# Side-chain preferences at a nanobody interface with a bacterial peptidyl-prolyl cis-trans isomerase

The surface that the nanobody covers on this bacterial peptidyl-prolyl cis-trans isomerase consists of a largely hydrophobic pocket, built on β-strands, and the loops around it. The binder's CDR3 reaches into the pocket, while CDR1 and CDR2 meet loops rich in polar and charged residues.

Target sequence: MITFKTNLGDIKIELDFDKAPITAKNFQQYAQDGFYNGTIFHRVIKGFMAQGGGFEPGMAEKDSREPIKNEASNGLSNKRGTLAMARTQDPHSASAQFFINLVDNDFLNFKDESLHGWGYCVFGEVTEGMEVVDKMALVETGRMGFHDDVPKDEIIIQETLVE

Starting nanobody sequence: EVQLVESGGGLVQPGGSLRLSCAASGFTFRNNNMYWVRQAPGKGLEWVSEINYRGDEKKYPDSVKGRFTISRDNAKNTLYLQMNSLRPEDTAVYYCAKEIAQPPGQPTFYRGQGTLVTVSS

The two are predicted to dock like this:
């Protein structure tokens, strides 16, 4: 449904509107608005996940819409190749940023509605181009200001296609 | 870039009041929960207050509850801390803070340079 055309290759993503209706609609709207164009994968941790969707080159944060509620109790698991919403410690603070699981990350799954138990809402999965996401983990990373694990050679979403 | 610029600190006698301000830029202020933290000489960071993005939920530790009031003006991208009945124990550098969104780990925050509050007789 959605294709990210990156400088490392194309990534095709299918969204789960049934199990994550608010989250999937929110992500699709950002994609349709061209919000992700020119954003980078700014936090990549080998053996864990690749995070993007909030910053432009130089770690310039983009304006986002209001946060959405956390739908992590939807029964979807943080398995390799799934997309989930990044957020602060407030469970209901996600807006535009997302991450792609590089491995099965079961510790991120919903446990209960406590601060530490909410987990991270899965809302879609990579259907083509997981090898492109794996290439992200090969890029050398370092610290930039308050951010750790920042790719030294930028990984940038050049164009977003919504089908 | 995220910028947080604190002001309004100074020297005040015990029992006095101060109002701190934080001018925010480089992010969507109106969509972010905001925090005040402080660092007394030789000590670690201490959480002082939190306000949600709408401004309708405010939280305080027992050490300042009833004396400090957090507020925000989303039209002006400004966070405030009204500090009343100040005590020598409130002496610290006060920082305005914004949390970085990420999967779990220790929370990481942007902070400004801070504004010094000295409460001394």

All structures and outcomes described here are computed, and none rests on a binding measurement. Residues are numbered sequentially along each chain, without an antibody numbering scheme. Substitutions are always in the binder, and each design is built from and compared with the working design, the highest ranked up to that point.

## 1. Y53F

Y53F, in CDR2, leaves predicted affinity about the same, and tyrosine is retained. Either ring rests against target P67, which suggests that the hydroxyl contributes little in the starting design.

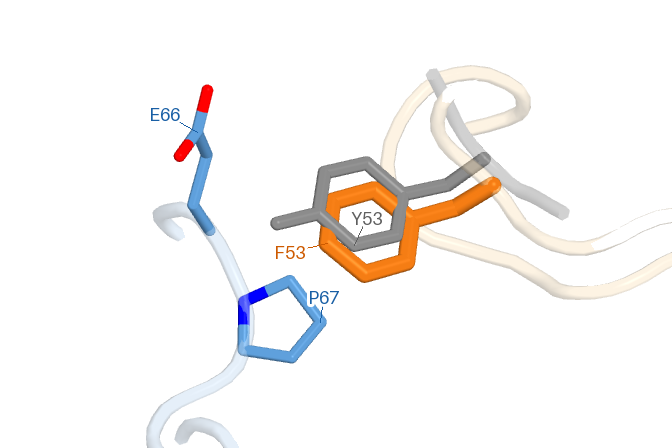
Y53F beside target E66 and P67, with the old side chain in gray, the new one in orange and target residues in blue. The close-ups each come from a single predicted structure, whose polar contacts are dashed; the text goes by what most predictions agree on, which may be fewer bonds.

## 2. N31F

With N31F, in CDR1, predicted affinity rises, and this becomes the working design. Asparagine hydrogen-bonds to the backbone of target S64 and R65 and touches E66 and P67. Phenylalanine gives up those bonds and lies along R65, E66 and P67. Target E66 also gains a hydrogen bond from binder Y53 and a salt bridge with binder R54, so the benefit may combine broader packing with better placement of CDR2.

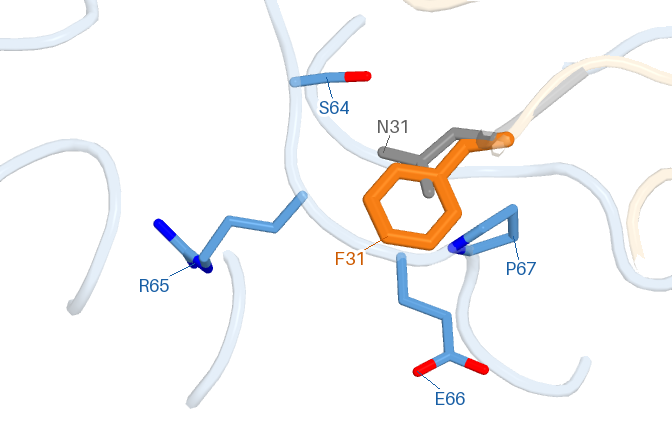
N31F with target S64, R65, E66 and P67.

## 3. R54F

The R54F design ranks lower and is set aside. The salt bridge from this CDR2 arginine to target E66 disappears, and phenylalanine only grazes the glutamate. An acidic loop residue is probably better served by an opposite charge than by a nonpolar ring.

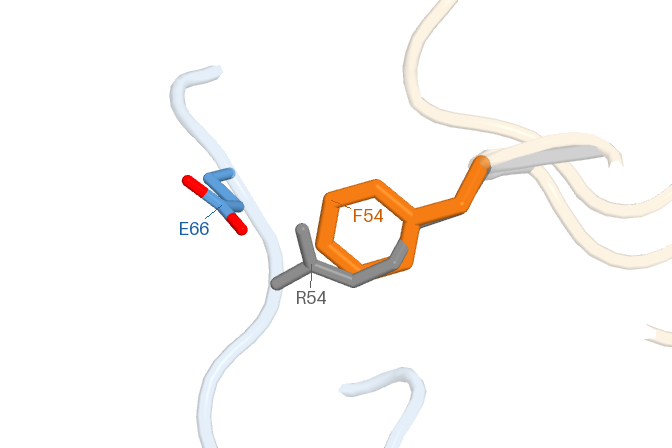
R54F beside target E66.

## 4. E99S

Predicted affinity falls with E99S, in CDR3, so glutamate stays. Glutamate lies against target T88 and Q89 and hydrogen-bonds to both the side chain and backbone of Q89. Serine keeps the T88 contact and the side-chain bond but appears too short for the rest. A new hydrogen bond from binder Y35 to target Q89 does not compensate.

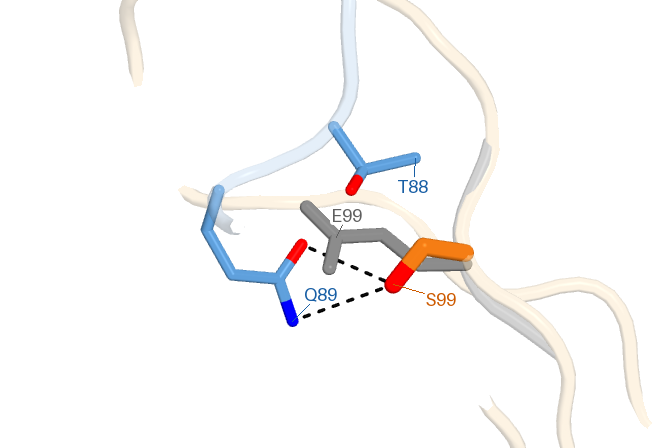
E99S with target T88 and Q89.

## 5. P107T

P107T, in CDR3, makes no appreciable difference to the ranking and is not carried forward. Threonine settles against target Q89, which proline scarcely reaches. Binder Q102 gains a hydrogen bond to target R43 while binder E99 loses one to target Q89, and these changes may offset each other.

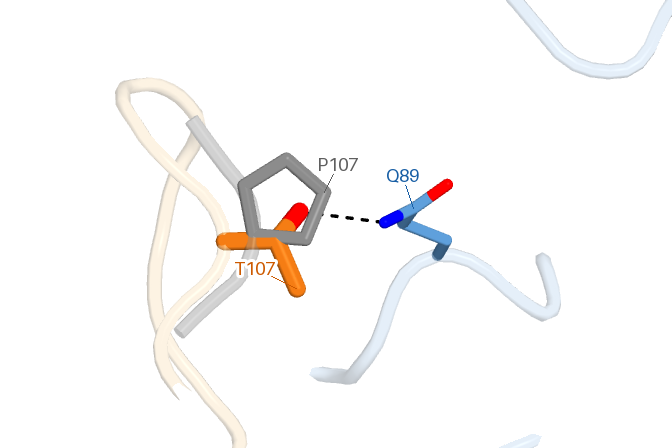
P107T beside target Q89.

## 6. I100Q

On substituting I100Q, predicted affinity falls, and isoleucine is kept. This CDR3 residue sits against the rings of target F146 and H147. Glutamine still touches H147 and hydrogen-bonds to it and to the F146 backbone, but loses the packing against F146. Because an amide must shed water to form such bonds, they may not repay the lost hydrophobic contact.

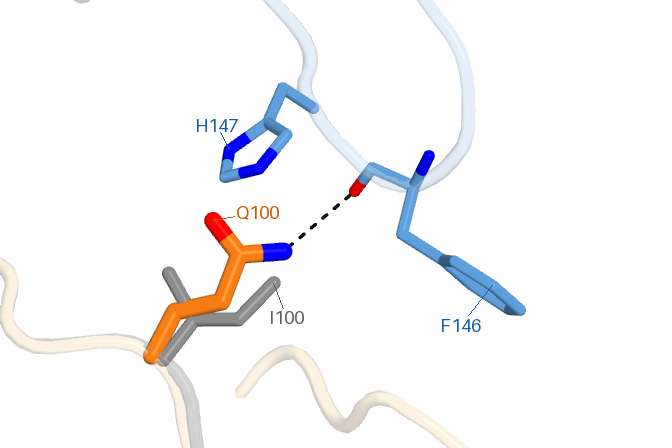
I100Q with target F146 and H147.

## 7. Y35D+E99L

Y35D+E99L ranks higher, and both substitutions enter the working design. Position 35, in CDR1, hardly contacts target Q89 before or after. In CDR3, leucine preserves the packing against target T88 and Q89 without glutamate's hydrogen bonds, possibly avoiding the cost of burying a charge.

Elsewhere, binder I100 exchanges target H147 for F55, binder T28 trades its bond to the target S64 backbone for one from its own backbone to D63, and binder F31 leaves target P67. Binder E50 also approaches the like charge of target D90. Neither substitution is tested alone, so the gain belongs to the pair.

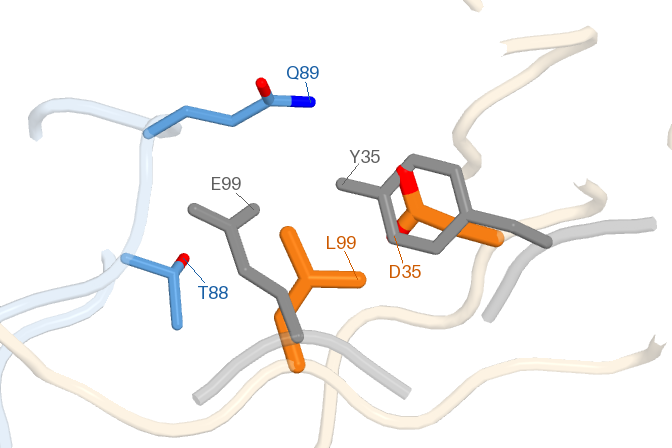
Y35D+E99L with target T88 and Q89.

## 8. T28S

Predicted affinity holds steady with T28S, in CDR1, and threonine remains. Both residues hydrogen-bond to target D63 through backbone and side chain. The shared hydroxyl seems sufficient, with little role for threonine's methyl group.

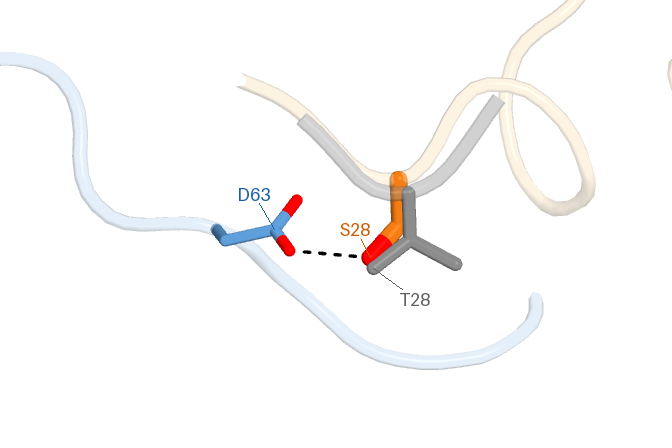
T28S beside target D63.

## 9. Y110L

The design carrying Y110L ranks lower and is dropped. Tyrosine, at the end of CDR3, hydrogen-bonds to target E61 and lies against E61 and F146. Leucine makes only glancing contact with E61, and binder L99 loses its packing against target Q89. The site appears to reward tyrosine's reach, although the contributions of ring and hydroxyl are not separated.

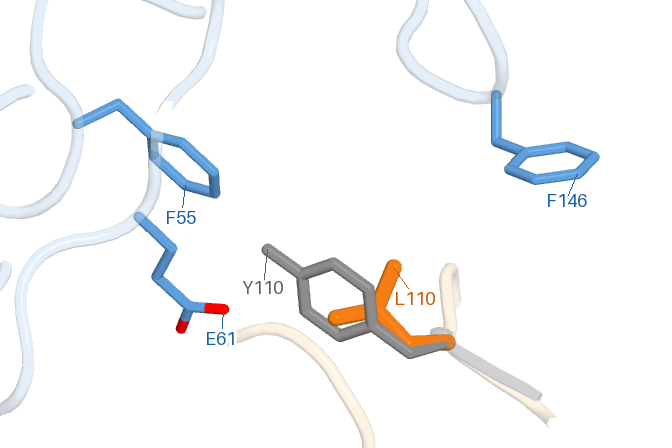
Y110L with target F55, E61 and F146.

## 10. L99S

With L99S, predicted affinity falls, so leucine is retained. Leucine spans target T88 and Q89, whereas serine reaches only T88. Serine has now ranked below both glutamate and leucine, which suggests that this position needs enough length to cover Q89.

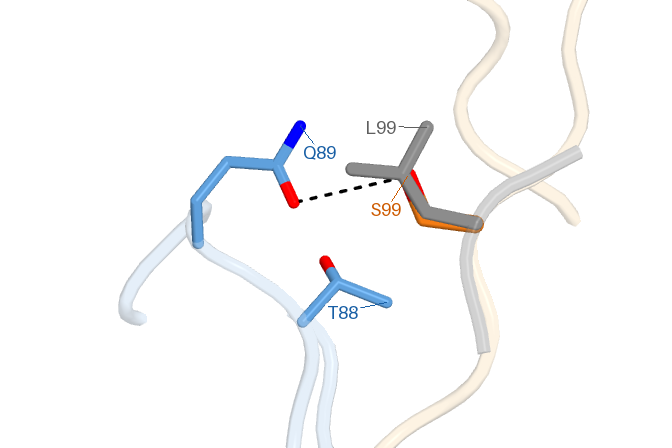
L99S with target T88 and Q89.

## 11. K98R

K98R, at the base of CDR3, ranks lower, and lysine stays. Both side chains form a salt bridge with target E61, so the contacts do not explain the difference. Conserving a charge does not guarantee an equivalent prediction.

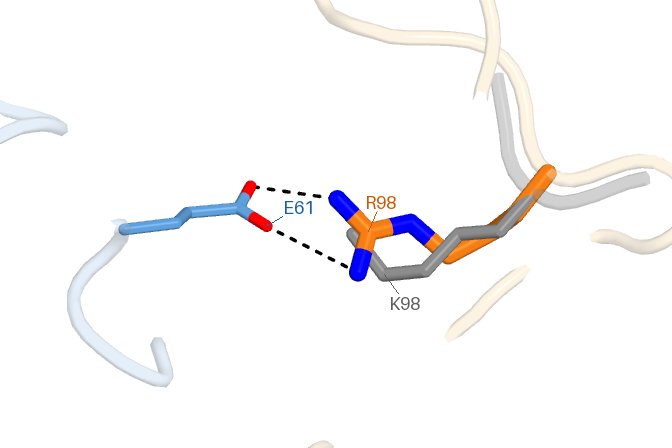
K98R beside target E61.

## 12. N33M

Predicted affinity falls sharply with N33M, in CDR1, and asparagine is kept. Its hydrogen bond to target D90 gives way to methionine packing against T88 and D90. Binder E50 meets target Q89 and no longer sits near D90, and binder T108 meets target H147. These apparently helpful changes may be outweighed by covering the D90 carboxylate with a side chain that cannot donate a hydrogen bond.

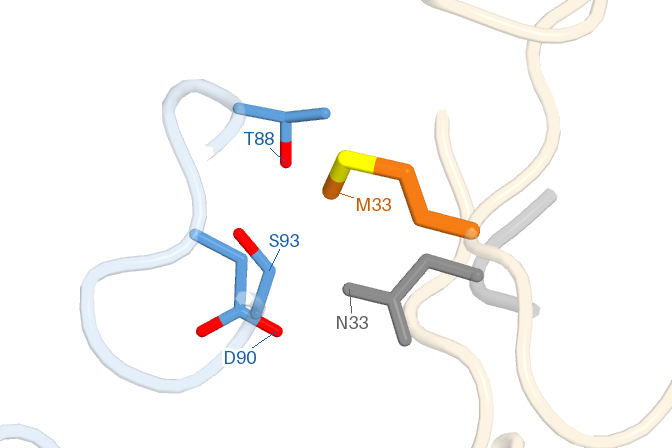
N33M with target T88, D90 and S93.

## 13. P104G

P104G, in CDR3, ranks higher and joins the working design. Proline rests on target L108 and Y120, whereas glycine only brushes R43 and Y120. The neighbouring binder P103, however, gains a backbone hydrogen bond to target R43 and packing against Y120. Glycine's backbone freedom plausibly lets its neighbour sit better in the pocket.

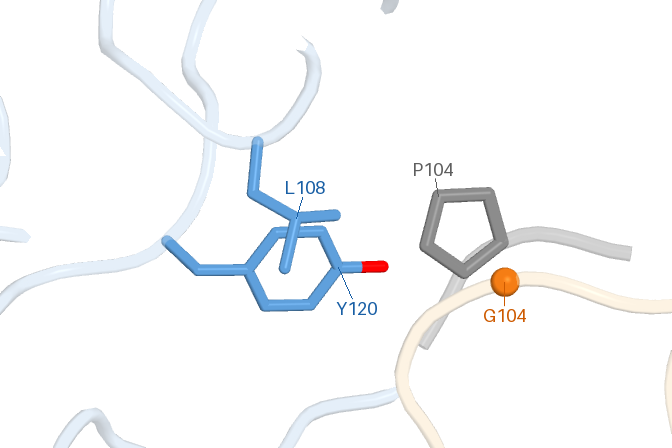
P104G with target L108 and Y120.

## 14. A101L+P103Y

A101L+P103Y ranks far lower and is discarded. In the working design, binder A101 touches target A86 and R87 and bonds through its backbone to Q51. Binder P103 nestles among target M49, F99 and Y120. The variant cannot be placed reliably, so its contacts are unknown. Crowding of the pocket is plausible, but either enlarged CDR3 side chain could be responsible.

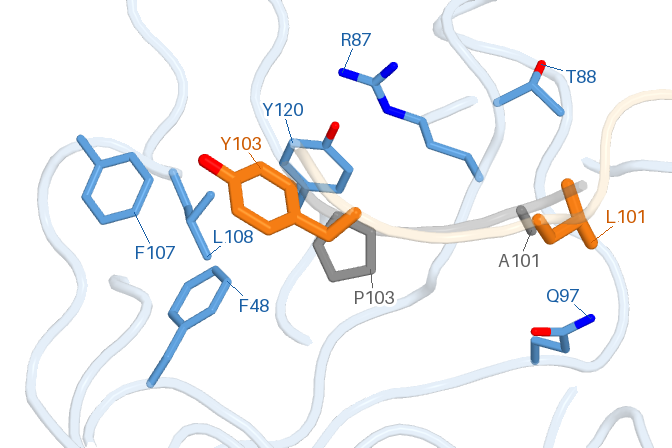
A101L+P103Y with target F48, R87, T88, Q97, F107, L108 and Y120.

## 15. F31L+Y53H

With F31L+Y53H, predicted affinity falls steeply, and neither substitution is kept. Leucine still contacts target R65 and E66. Histidine preserves the hydrogen bond to E66 and the contact with P67, but loses tyrosine's packing against E66. CDR3 contacts also shift, with binder I100 leaving target F55 for H147. Smaller side chains may cover the loop less well, although these modest changes neither explain the size of the loss nor assign it to one substitution.

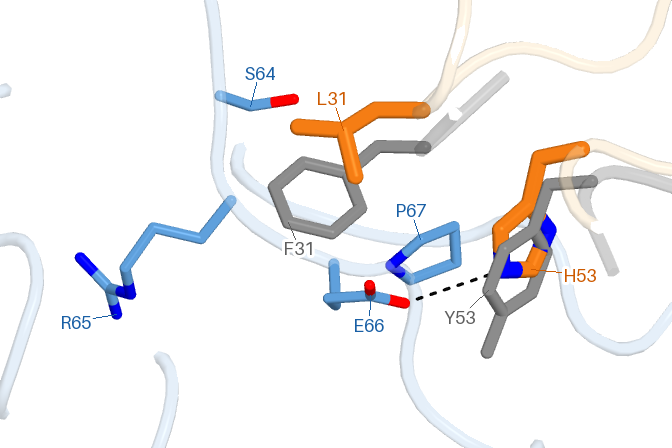
F31L+Y53H with target S64, R65, E66 and P67.

## 16. F31R

The F31R design ranks far lower, leaving phenylalanine in place. Arginine hydrogen-bonds to the target S64 backbone and touches R65, but loses the ring's contact with E66. The bond from binder Y53 to target E66 disappears, as does that from the binder T28 backbone to target D63, and CDR3 contacts shift as in the previous design. A positive charge beside target R65, together with the missing ring, may unsettle the fit along this loop.

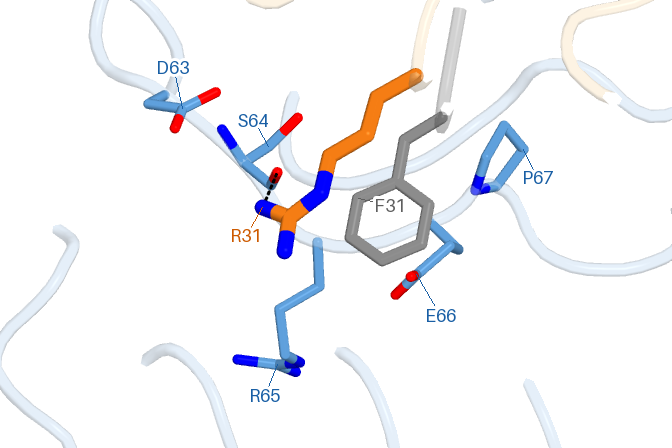
F31R with target D63, S64, R65, E66 and P67.

## 17. P103V

P103V ranks about level with the working design, which keeps proline. Valine retains the backbone bond to target R43 and the contacts with M49 and F99, and exchanges Y120 for F48, A86 and L108. The pocket seems to accept either compact nonpolar residue, and the wider set of contacts brings no predicted advantage.

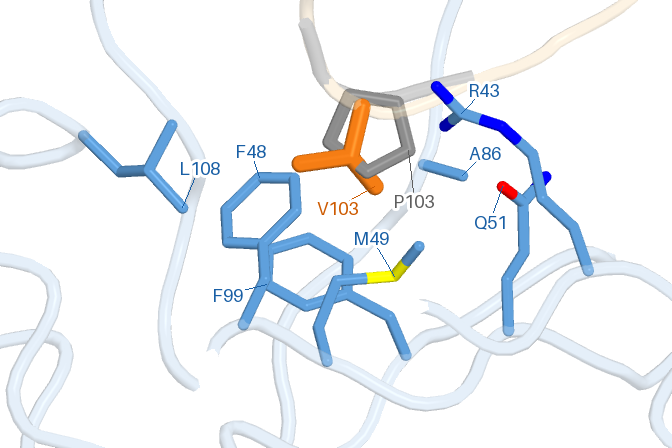
P103V with target R43, F48, M49, Q51, A86, F99 and L108.

## 18. P103R

Predicted affinity falls sharply with P103R, and proline stays. No dependable binding arrangement emerges, so arginine's contacts cannot be described. A long, charged side chain is probably ill suited to the space that proline occupies among target M49, F99 and Y120, close to the positive R43.

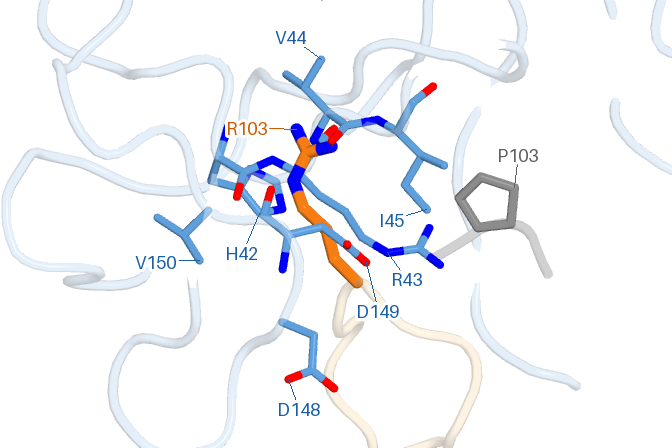
P103R laid onto the earlier design's pose, with target H42, R43, V44, I45, D148, D149 and V150.

## The resulting design and the target's preferences

The best design overall carries N31F+Y35D+E99L+P104G. It ranks far higher than the start, and its interface is predicted with confidence.

Final nanobody sequence: EVQLVESGGGLVQPGGSLRLSCAASGFTFRFNNMDWVRQAPGKGLEWVSEINYRGDEKKYPDSVKGRFTISRDNAKNTLYLQMNSLRPEDTAVYYCAKLIAQPGGQPTFYRGQGTLVTVSS

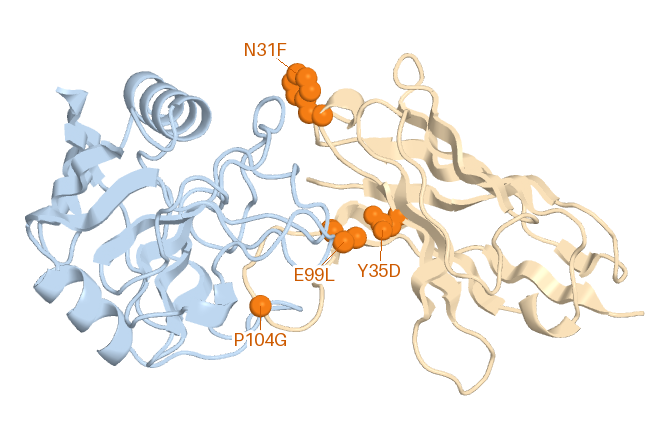
The whole final complex, with the target in pale blue, the binder in pale orange and side chains that differ from the start as orange spheres.

At the pocket, the predictions favor a compact nonpolar residue at binder position 103, proline or valine, followed by glycine at 104. Binder A101, Q102 and P103 supply backbone hydrogen bonds to target Q51, R87 and R43, respectively. Around the rim, the preferred binder residues are leucine at 99 against target T88 and Q89 (adopted together with binder D35), isoleucine at 100 against target F55 and F146, and tyrosine at 110 between target E61 and F146.

Along the charged loops, the predictions favor phenylalanine at binder position 31, with an aromatic neighbour at 53, and a polar partner for each acidic target residue: lysine at 98 for E61, threonine or serine at 28 for D63, arginine at 54 for E66, and asparagine at 33 for D90.

The largest predicted penalties in the binder come from arginine at 31 or 103, methionine at 33, enlarging 101 and 103 together, and shrinking 31 and 53 together. Phenylalanine at 54, arginine at 98, serine at 99, glutamine at 100 and leucine at 110 are also disfavored.